# Fitting a nanobody to a Cellvibrio acetyltransferase

The target, a GNAT family N-acetyltransferase from an unclassified Cellvibrio, poses a problem of mixed chemistry. Acidic and basic side chains lie close together among nonpolar ones, so a binder must cover greasy surface while accommodating both signs of charge. All structures and binding outcomes here come from computation, not measurement.

Target sequence: MKIRTASLSELLILHNQIDELSPIANSDYFAERIGDKIYLALVAEIEGVLVGYKLGYWLTESIFYSWLGGVHPTHRKKGIAKQLLLEQERQVFEAGGTEVRVKSMNQFRSMLLLLIAQEYEITGTEMMQGQDIKILFSKHFNKKERANPLIRESTHEIT

Starting nanobody: QVQLVESGGGLVQAGGSLRLSCAASGIISNVQEMGWYRQAPGKERELVAGIFIGSGNTYYADSVKGRFTISRDNAKNTVYLQMNSLKPEDTAVYYCAADRDLDFWWDYWGQGTQVTVSS

Predicted starting complex, target first:
């Protein structure tokens, strides 16, 4: 499995193959939503086939928002979502980020479990119509840990 | 809190036109996207059109491109769906939706308005 940066057009193709996500008509939606913010777009490949993606952007010089992601239904439960999250965190950390923020919902139980297991903390909720809630997560990085050579070597070889 | 109220639905013959309205009220300052969805009997709810509040940029489902136009009136906090060249397959309940924070989940939905296109 290979994780690399990708174009918004590549992400769109995979996004529209994930049944749980609402379809997007064209990649201009991503560009319109992100605006002039600096973004990070990652894909996971297995044997040349795109199987997962993760997309986020910087809110400030130090705070990164992990906006969207998903794994193709045929490749779930293989650790792909975790590897995408870890690579996003690694690149955010190396770029000087101190915090990653994520939103999720109760229906995305595998993502909730992953976030808790990866030491994200619940920071609050936002109400939606019909008593559904958005669950707010945050993870803070310790700058001293950026010098860990084992994490750095392993992550660089994956990309 | 945001409330969305649709109006303008009804019965129309094929080839005809209707204009749907969605009036937004309440705490609307953080609404950043509005859209129209529709649901025919026995089918899943599907996207029709959307508009970004800040830029005014619009997008459409392929099945309605060239026939439907989404627009807005910022002074009235109202989004419109002009539906031209209507077909029997356009028969559905049409729902207005609004999203805060552009987090990809529609936060608020209207109650829907029925559009029926007779052949």
């Amino acid at each position: 499995m290979k994780i690399r940066t990708a174009s918004l057009s590549e992400l769109l193709i995979l996004h529209n193959q994930i049944d749980e996500l609402s379809p997007i008509a064209n990649s201009d939606y991503f560009a319109e939503r992100i605006g002039d913010k600096i973004y990070l777009a990652l894909v996971a490949e297995i044997e040349g086939v795109l199987v997962g993606y993760k997309l986020g952007y910087w809110l400030t010089e130090s705070i990164f928002y992990s906006w969207l992601g998903g794994v193709h239904p045929t490749h779930r439960k293989k650790g792909i979502a975790k590897q995408l999250l870890l690579e996003q965190e690694r690149q955010v950390f190396e770029a000087g980020g101190t915090e990653v923020r994520v939103k999720s919902m109760n229906q995305f139980r595998s993502m909730l479990l992953l976030l808790i297991a990866q030491e994200y903390e619940i920071t609050g909720t936002e109400m939606m119509q019909g008593q559904d809630i958005k669950i707010l997560f945050s993870k803070h990085f310790n700058k001293k840990e950026r010098a860990n050579p084992l994490i750095r070597e392993s992550t660089h070889e994956i990309t | 809190q945001v409330q969305l109220v649709e109006s303008g639905g009804g019965l129309v013959q094929a080839g005809g036109s209707l204009r749907l309205s969605c009036a937004a009220s309440g705490i609307i300052s953080n609404v950043q996207e509005m859209g129209w969805y529709r649901q025919a009997p026995g089918k899943e709810r599907e996207l029709v059109a959307g508009i970004f509040i800040g830029s005014g940029n619009t997008y459409y489902a392929d099945s309605v491109k060239g026939r439907f136009t989404i627009s807005r009136d910022n002074a009235k906090n109202t989004v419109y769906l002009q539906m031209n060249s209507l077909k029997p397959e356009d028969t559905a309940v049409y729902y207005c939706a609004a999203d805060r924070d552009l987090d990809f989940w529609w936060d608020y939905w209207g109650q829907g308005t029925q559009v029926t296109v007779s052949s």

Numbering runs sequentially along each chain, without an antibody scheme. Each candidate carries substitutions in the binder and is compared with the template, the best design so far.

## CDR2, CDR1 and the target helix

Would Y59W be a better or worse binder to order than the template?

Result: Better; predicted binding improves. In CDR2, tryptophan packs against target Y29 as tyrosine did, perhaps helped by its broader ring. Elsewhere, binder R100 gains a salt bridge to target E126, and binder W109 settles against target Q129. This candidate becomes the template.

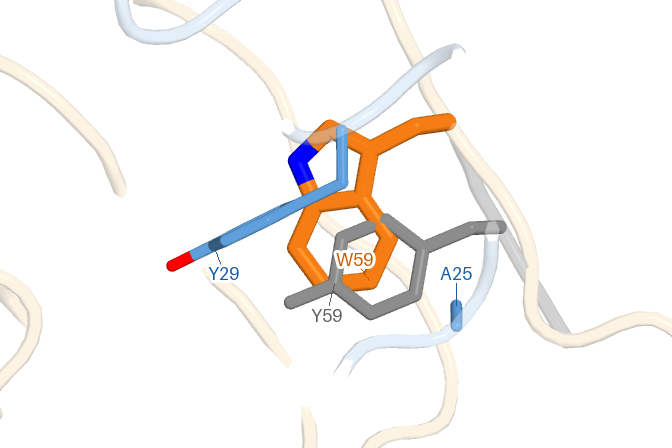
Y59W beside target A25 and Y29, with the old side chain gray, the new one orange and target residues blue. These views use one predicted model apiece and draw its polar contacts as dashes; some don't hold up in repeat predictions, and the text doesn't count them.

Does the candidate with Q32R and F52Y improve on the template?

Result: No, predicted binding declines sharply. Binder Q32, in CDR1, has no lasting target contact, while F52, in CDR2, lies against target E32 and R33. The candidate has no reliable modelled pose, so contacts cannot show whether the added charge or the added hydroxyl is responsible. Both are dropped.

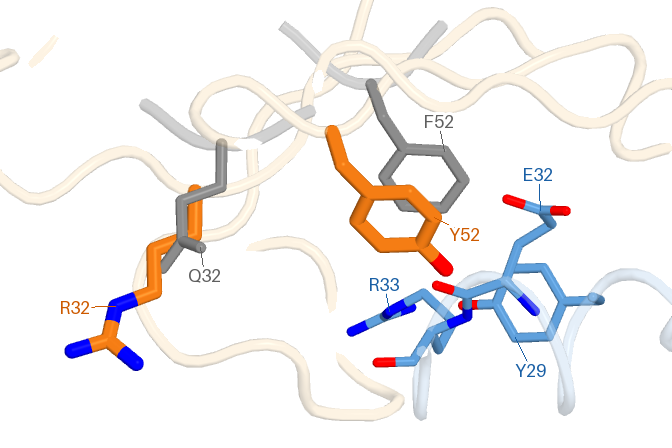
Q32R and F52Y with target Y29, E32 and R33.

## Around the target loop at I24

After E33L and F104L, how well does the nanobody bind?

Result: Probably far better than before. In CDR1, position 33 trades a salt bridge with target R33 for packing on target I24. In CDR3, leucine 104 keeps the phenylalanine's contacts with target S22, I24 and Y29 but leaves H15 and L68.

The pose shifts: binder F52 reaches target I24, and binder W59 moves from target Y29 to P23 and I24. A nonpolar cluster around I24 plausibly explains the gain, though neither substitution can take sole credit. Both enter the template.

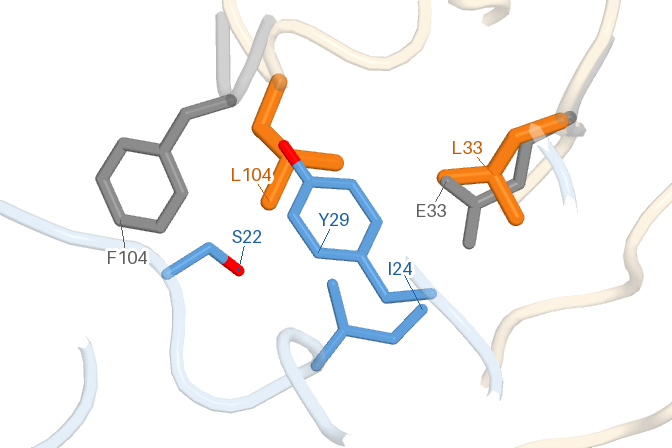
E33L and F104L near target S22, I24 and Y29, with the old binder laid onto the new pose.

True or false: G50V with D107T would boost affinity.

Result: False; predicted affinity falls steeply, and no dependable pose emerges. In the template, CDR2's G50 only grazes target I24. CDR3's D107 forms a salt bridge with target K134 and a backbone hydrogen bond with Q129. Threonine cannot supply that charge and valine adds bulk, so either could contribute. The template stays.

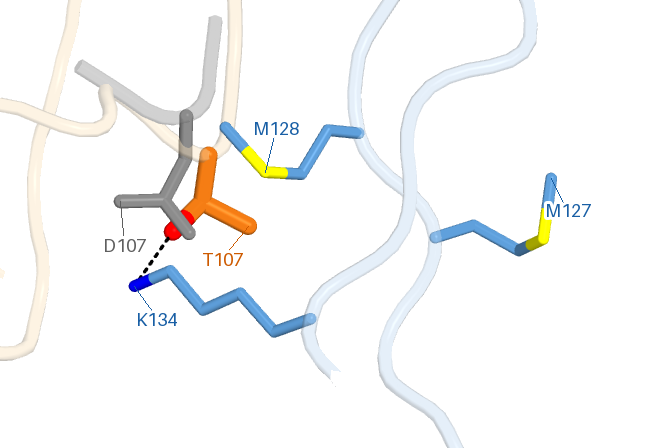
D107T with target M127, M128 and K134.

How does L33F affect the bound state?

Result: Its predicted stability is essentially unaltered. Phenylalanine packs on target I24 as leucine does, while binder framework residue L47 loses its contact there. The larger side chain seems to fit without adding anything, and leucine stays.

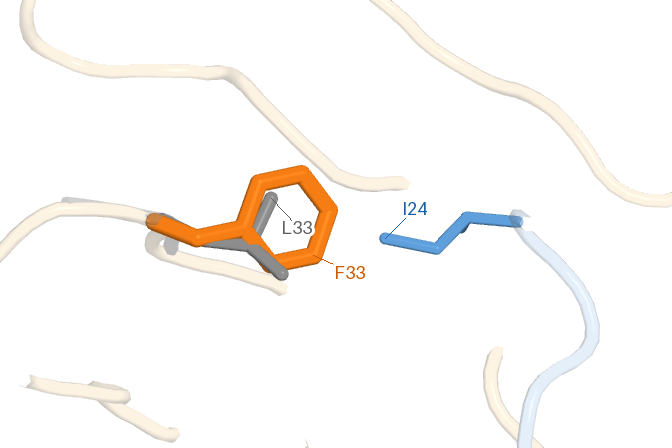
L33F next to target I24.

Does L33I make the nanobody bind better?

Result: No, it is predicted to bind worse. Isoleucine still touches target I24. Binder W59 gains a hydrogen bond to the backbone of target P23 and binder Y108 meets target M128, but binder R100 stops packing on target E126. These changes do not clearly explain the loss. Branching next to the backbone, which leucine and phenylalanine lack, may fit poorly. Leucine is retained.

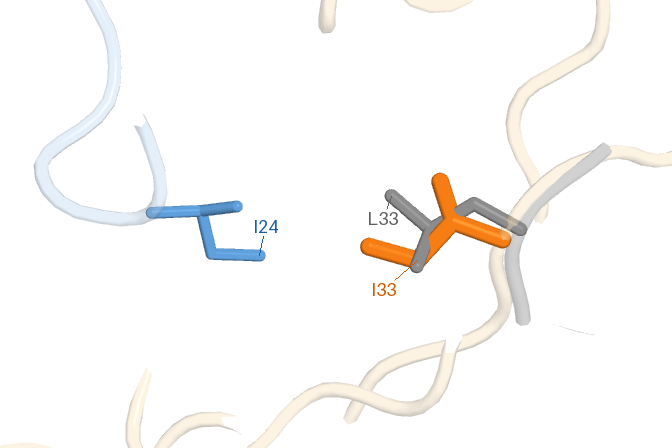
L33I next to target I24.

## The CDR2 surface and the charges of CDR3

Is a candidate with S55D and W59Y a better or worse one to order?

Result: Worse; predicted binding drops heavily. Tyrosine 59 keeps the packing on target P23 and I24. In CDR2, S55 hydrogen-bonds to target E32, whereas aspartate brings a negative charge beside that glutamate. Backbone hydrogen bonds to E32 form from binder positions 54 and 55, but binder N57 loses its bond. Repulsion is a likely cause, and the template stands.

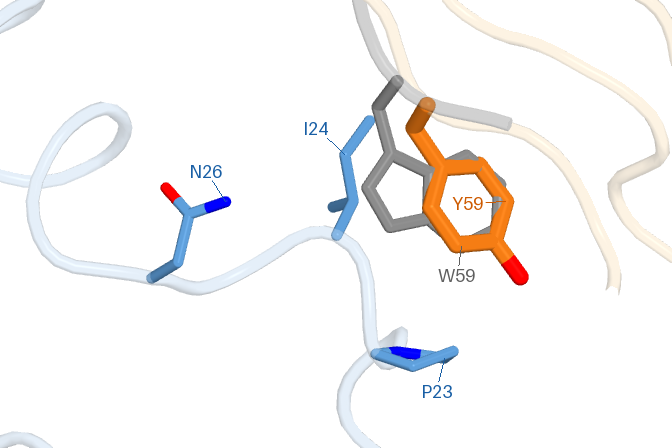
W59Y with target P23, I24 and N26.

Compared with the template, do D101N and D107N improve binding?

Result: No, predicted binding declines severely, leaving no trustworthy pose. In the template, CDR3's D101 makes salt bridges with target R33, K103 and K134, despite lying near E126, and D107 also pairs with K134. Asparagine keeps roughly the shape but removes the charge, suggesting that at least one of these acids is important. Both aspartates stay.

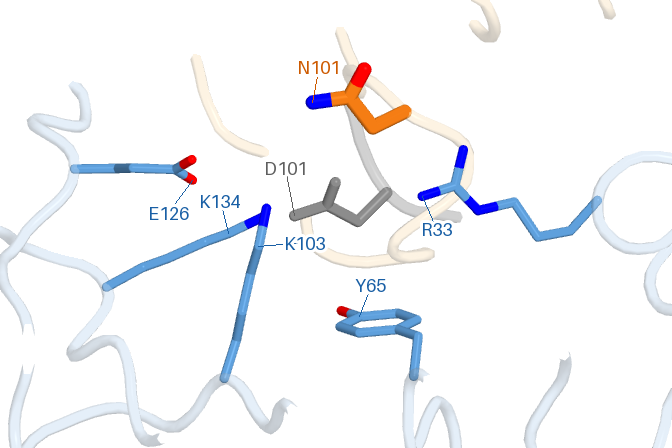
D101N among target R33, Y65, K103, E126 and K134, with the variant laid onto the earlier design's pose.

After W59Y alone, how well does the nanobody bind?

Result: Probably about as well as before. Either ring covers target P23 and I24, so tryptophan's earlier advantage does not appear in the shifted pose. This also points to S55D as the cause of the loss when the two were paired. The template keeps W59.

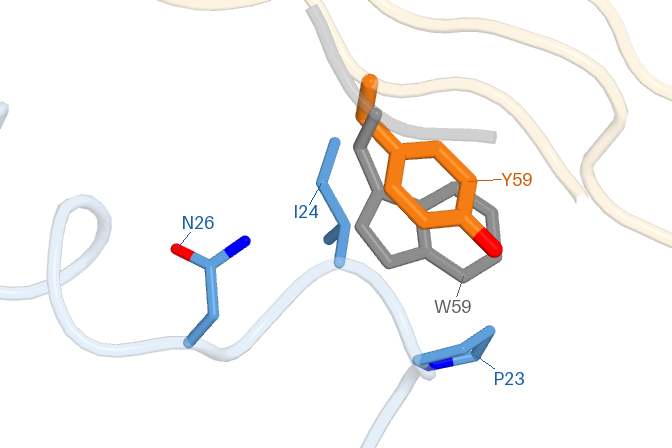
W59Y with target P23, I24 and N26.

True or false: N57R with R100I would raise affinity.

Result: False; predicted affinity goes down. In CDR2, arginine 57 replaces a hydrogen bond to target E32 with salt bridges to D28 and E32. In CDR3, isoleucine 100 merely brushes target K134, giving up arginine's salt bridge to E126 and hydrogen bond to the M127 backbone. Binder D101 also loses its bridge to target R33. The losses may outweigh the new charge pairs, and neither substitution is kept.

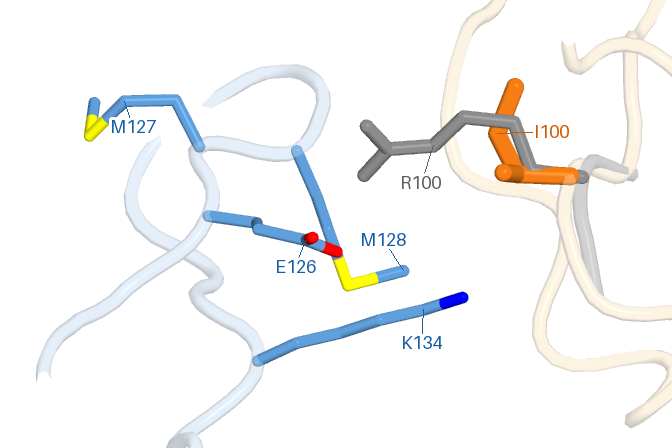
R100I with target E126, M127, M128 and K134.

What do L33F and D101A together do to the bound state?

Result: It is predicted to be strongly destabilised, and the pose is uncertain. L33F alone was neutral against target I24, so D101A is the likely cause. Alanine cannot pair with target R33, K103 or K134, which supports a need for the acid here. The template is unchanged.

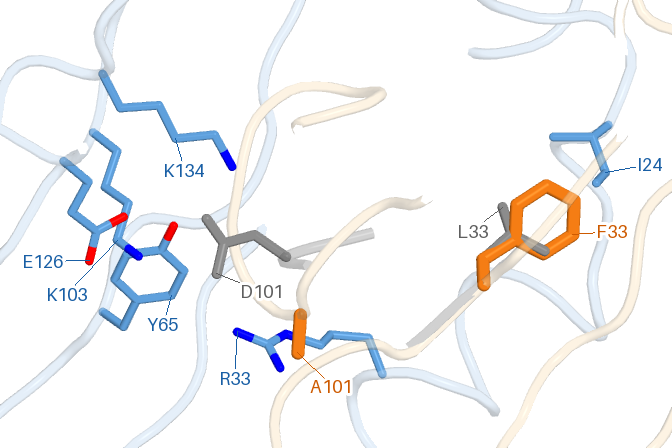
L33F and D101A with target I24, R33, Y65, K103, E126 and K134, the variant laid onto the earlier design's pose.

## Ring positions in CDR2 and CDR3

Do F52Y and Y108F make the nanobody bind better?

Result: Yes, predicted binding goes up. Tyrosine 52 keeps target I24 and E32 but leaves Y29. In CDR3, Y108 only skims target M127 and Q129, whereas phenylalanine packs on M128, a nonpolar partner that may suit the ring without its hydroxyl. Binder D101 loses its salt bridge to target R33, so that pair appears dispensable.

The credit cannot be divided, but both substitutions enter the template. The earlier loss with F52Y may therefore reflect Q32R or the different starting pose.

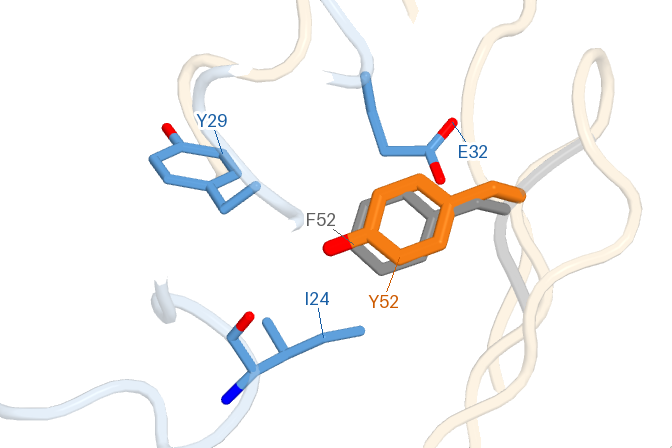
F52Y with target I24, Y29 and E32.

Would L102F with W105F be better or worse to order?

Result: Worse; predicted binding drops a long way. In CDR3, phenylalanine 102 keeps leucine's packing on target E32, R33 and W67 and adds Y29. Phenylalanine 105 touches the same target residues as tryptophan: K103, S104, M105, F108 and K134. However, binder R100 loses its bridge to target E126, and binder D101 loses its backbone bond to target W67 and its packing on K103. More bulk at 102 or less at 105 may unsettle the loop. Both are discarded.

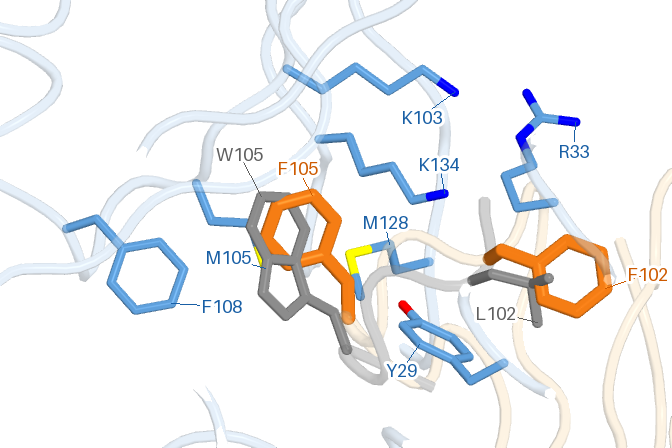
L102F and W105F with target Y29, R33, K103, M105, F108, M128 and K134.

Does the version with R100P and L102Y improve on the template?

Result: No, predicted binding declines greatly. Proline 100 gives up target E126 and M127 and hardly reaches R33. Tyrosine 102 keeps leucine's contacts and adds packing on target Y29. Further along, binder F108 leaves target M128, and binder W109 loses its backbone bond to target Q129. Proline's rigidity, the missing charge or the larger ring could each disturb CDR3. The template stays.

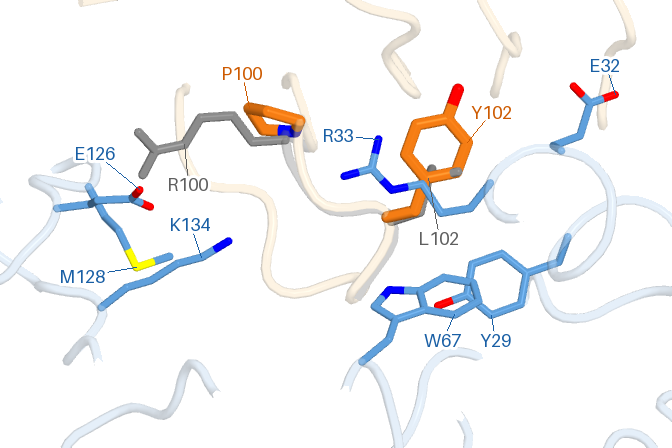
R100P and L102Y with target Y29, E32, R33, W67, E126, M128 and K134.

After G50V and Y52M, how well does the nanobody bind?

Result: Probably less well than before. Valine 50 packs on target I24, while methionine 52 leaves it and lies against D28, Y29 and E32. Binder G54 and S55 gain backbone bonds to target E32, but binder L33 loses I24, N57 loses E32 and W59 loses P23. Valine may crowd its neighbours, which fits both G50V candidates, though it is never tested alone. Neither substitution is kept.

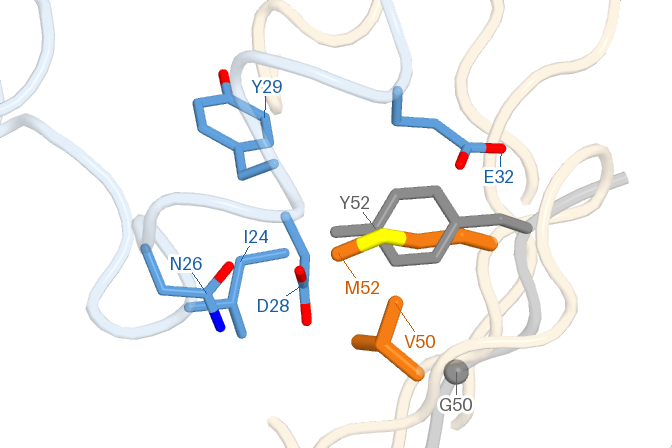
G50V and Y52M with target I24, N26, D28, Y29 and E32.

## What this target wants

The best design carries E33L, F52Y, Y59W, F104L and Y108F. It is predicted to bind far better than the starting nanobody, with a confidently modelled interface.

Final sequence: QVQLVESGGGLVQAGGSLRLSCAASGIISNVQLMGWYRQAPGKERELVAGIYIGSGNTWYADSVKGRFTISRDNAKNTVYLQMNSLKPEDTAVYYCAADRDLDLWWDFWGQGTQVTVSS

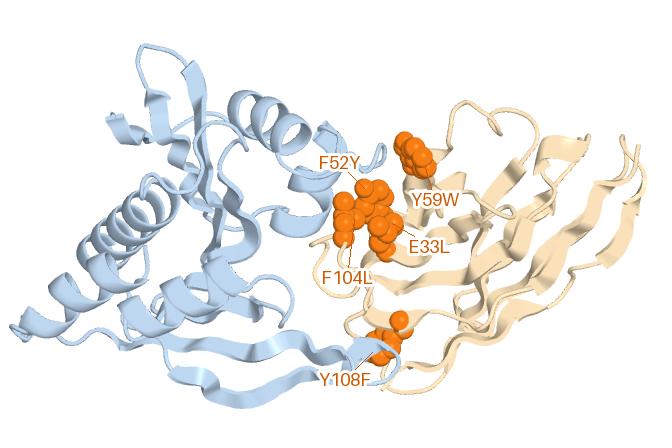
The final complex, with the target pale blue, the binder pale orange and side chains that differ from the start as orange spheres.

The predictions favor a nonpolar cluster around target I24, built from binder L33, L47, Y52, W59 and L104. Phenylalanine also serves at 33, and tyrosine at 59. Beside target E32, they favor the neutral hydrogen-bond donors S55 and N57.

In CDR3, they favor acids facing the target's lysines: binder D101 pairs with K103 and K134, and D103 and D107 with K134. Binder R100 complements target E126. Binder L102 fits against the target helix and W67, binder W105 covers the patch around target M105 and F108, and binder F108 meets target M128. Backbone bonds from binder D107 and W109 hold target Q129.

The predictions argue against isoleucine at binder position 33, an acid at 55 and removing the charge at 101. With less certainty, because these were tested only in pairs, they also discourage valine at 50, replacing R100 or D107, a ring at 102 and a smaller ring at 105.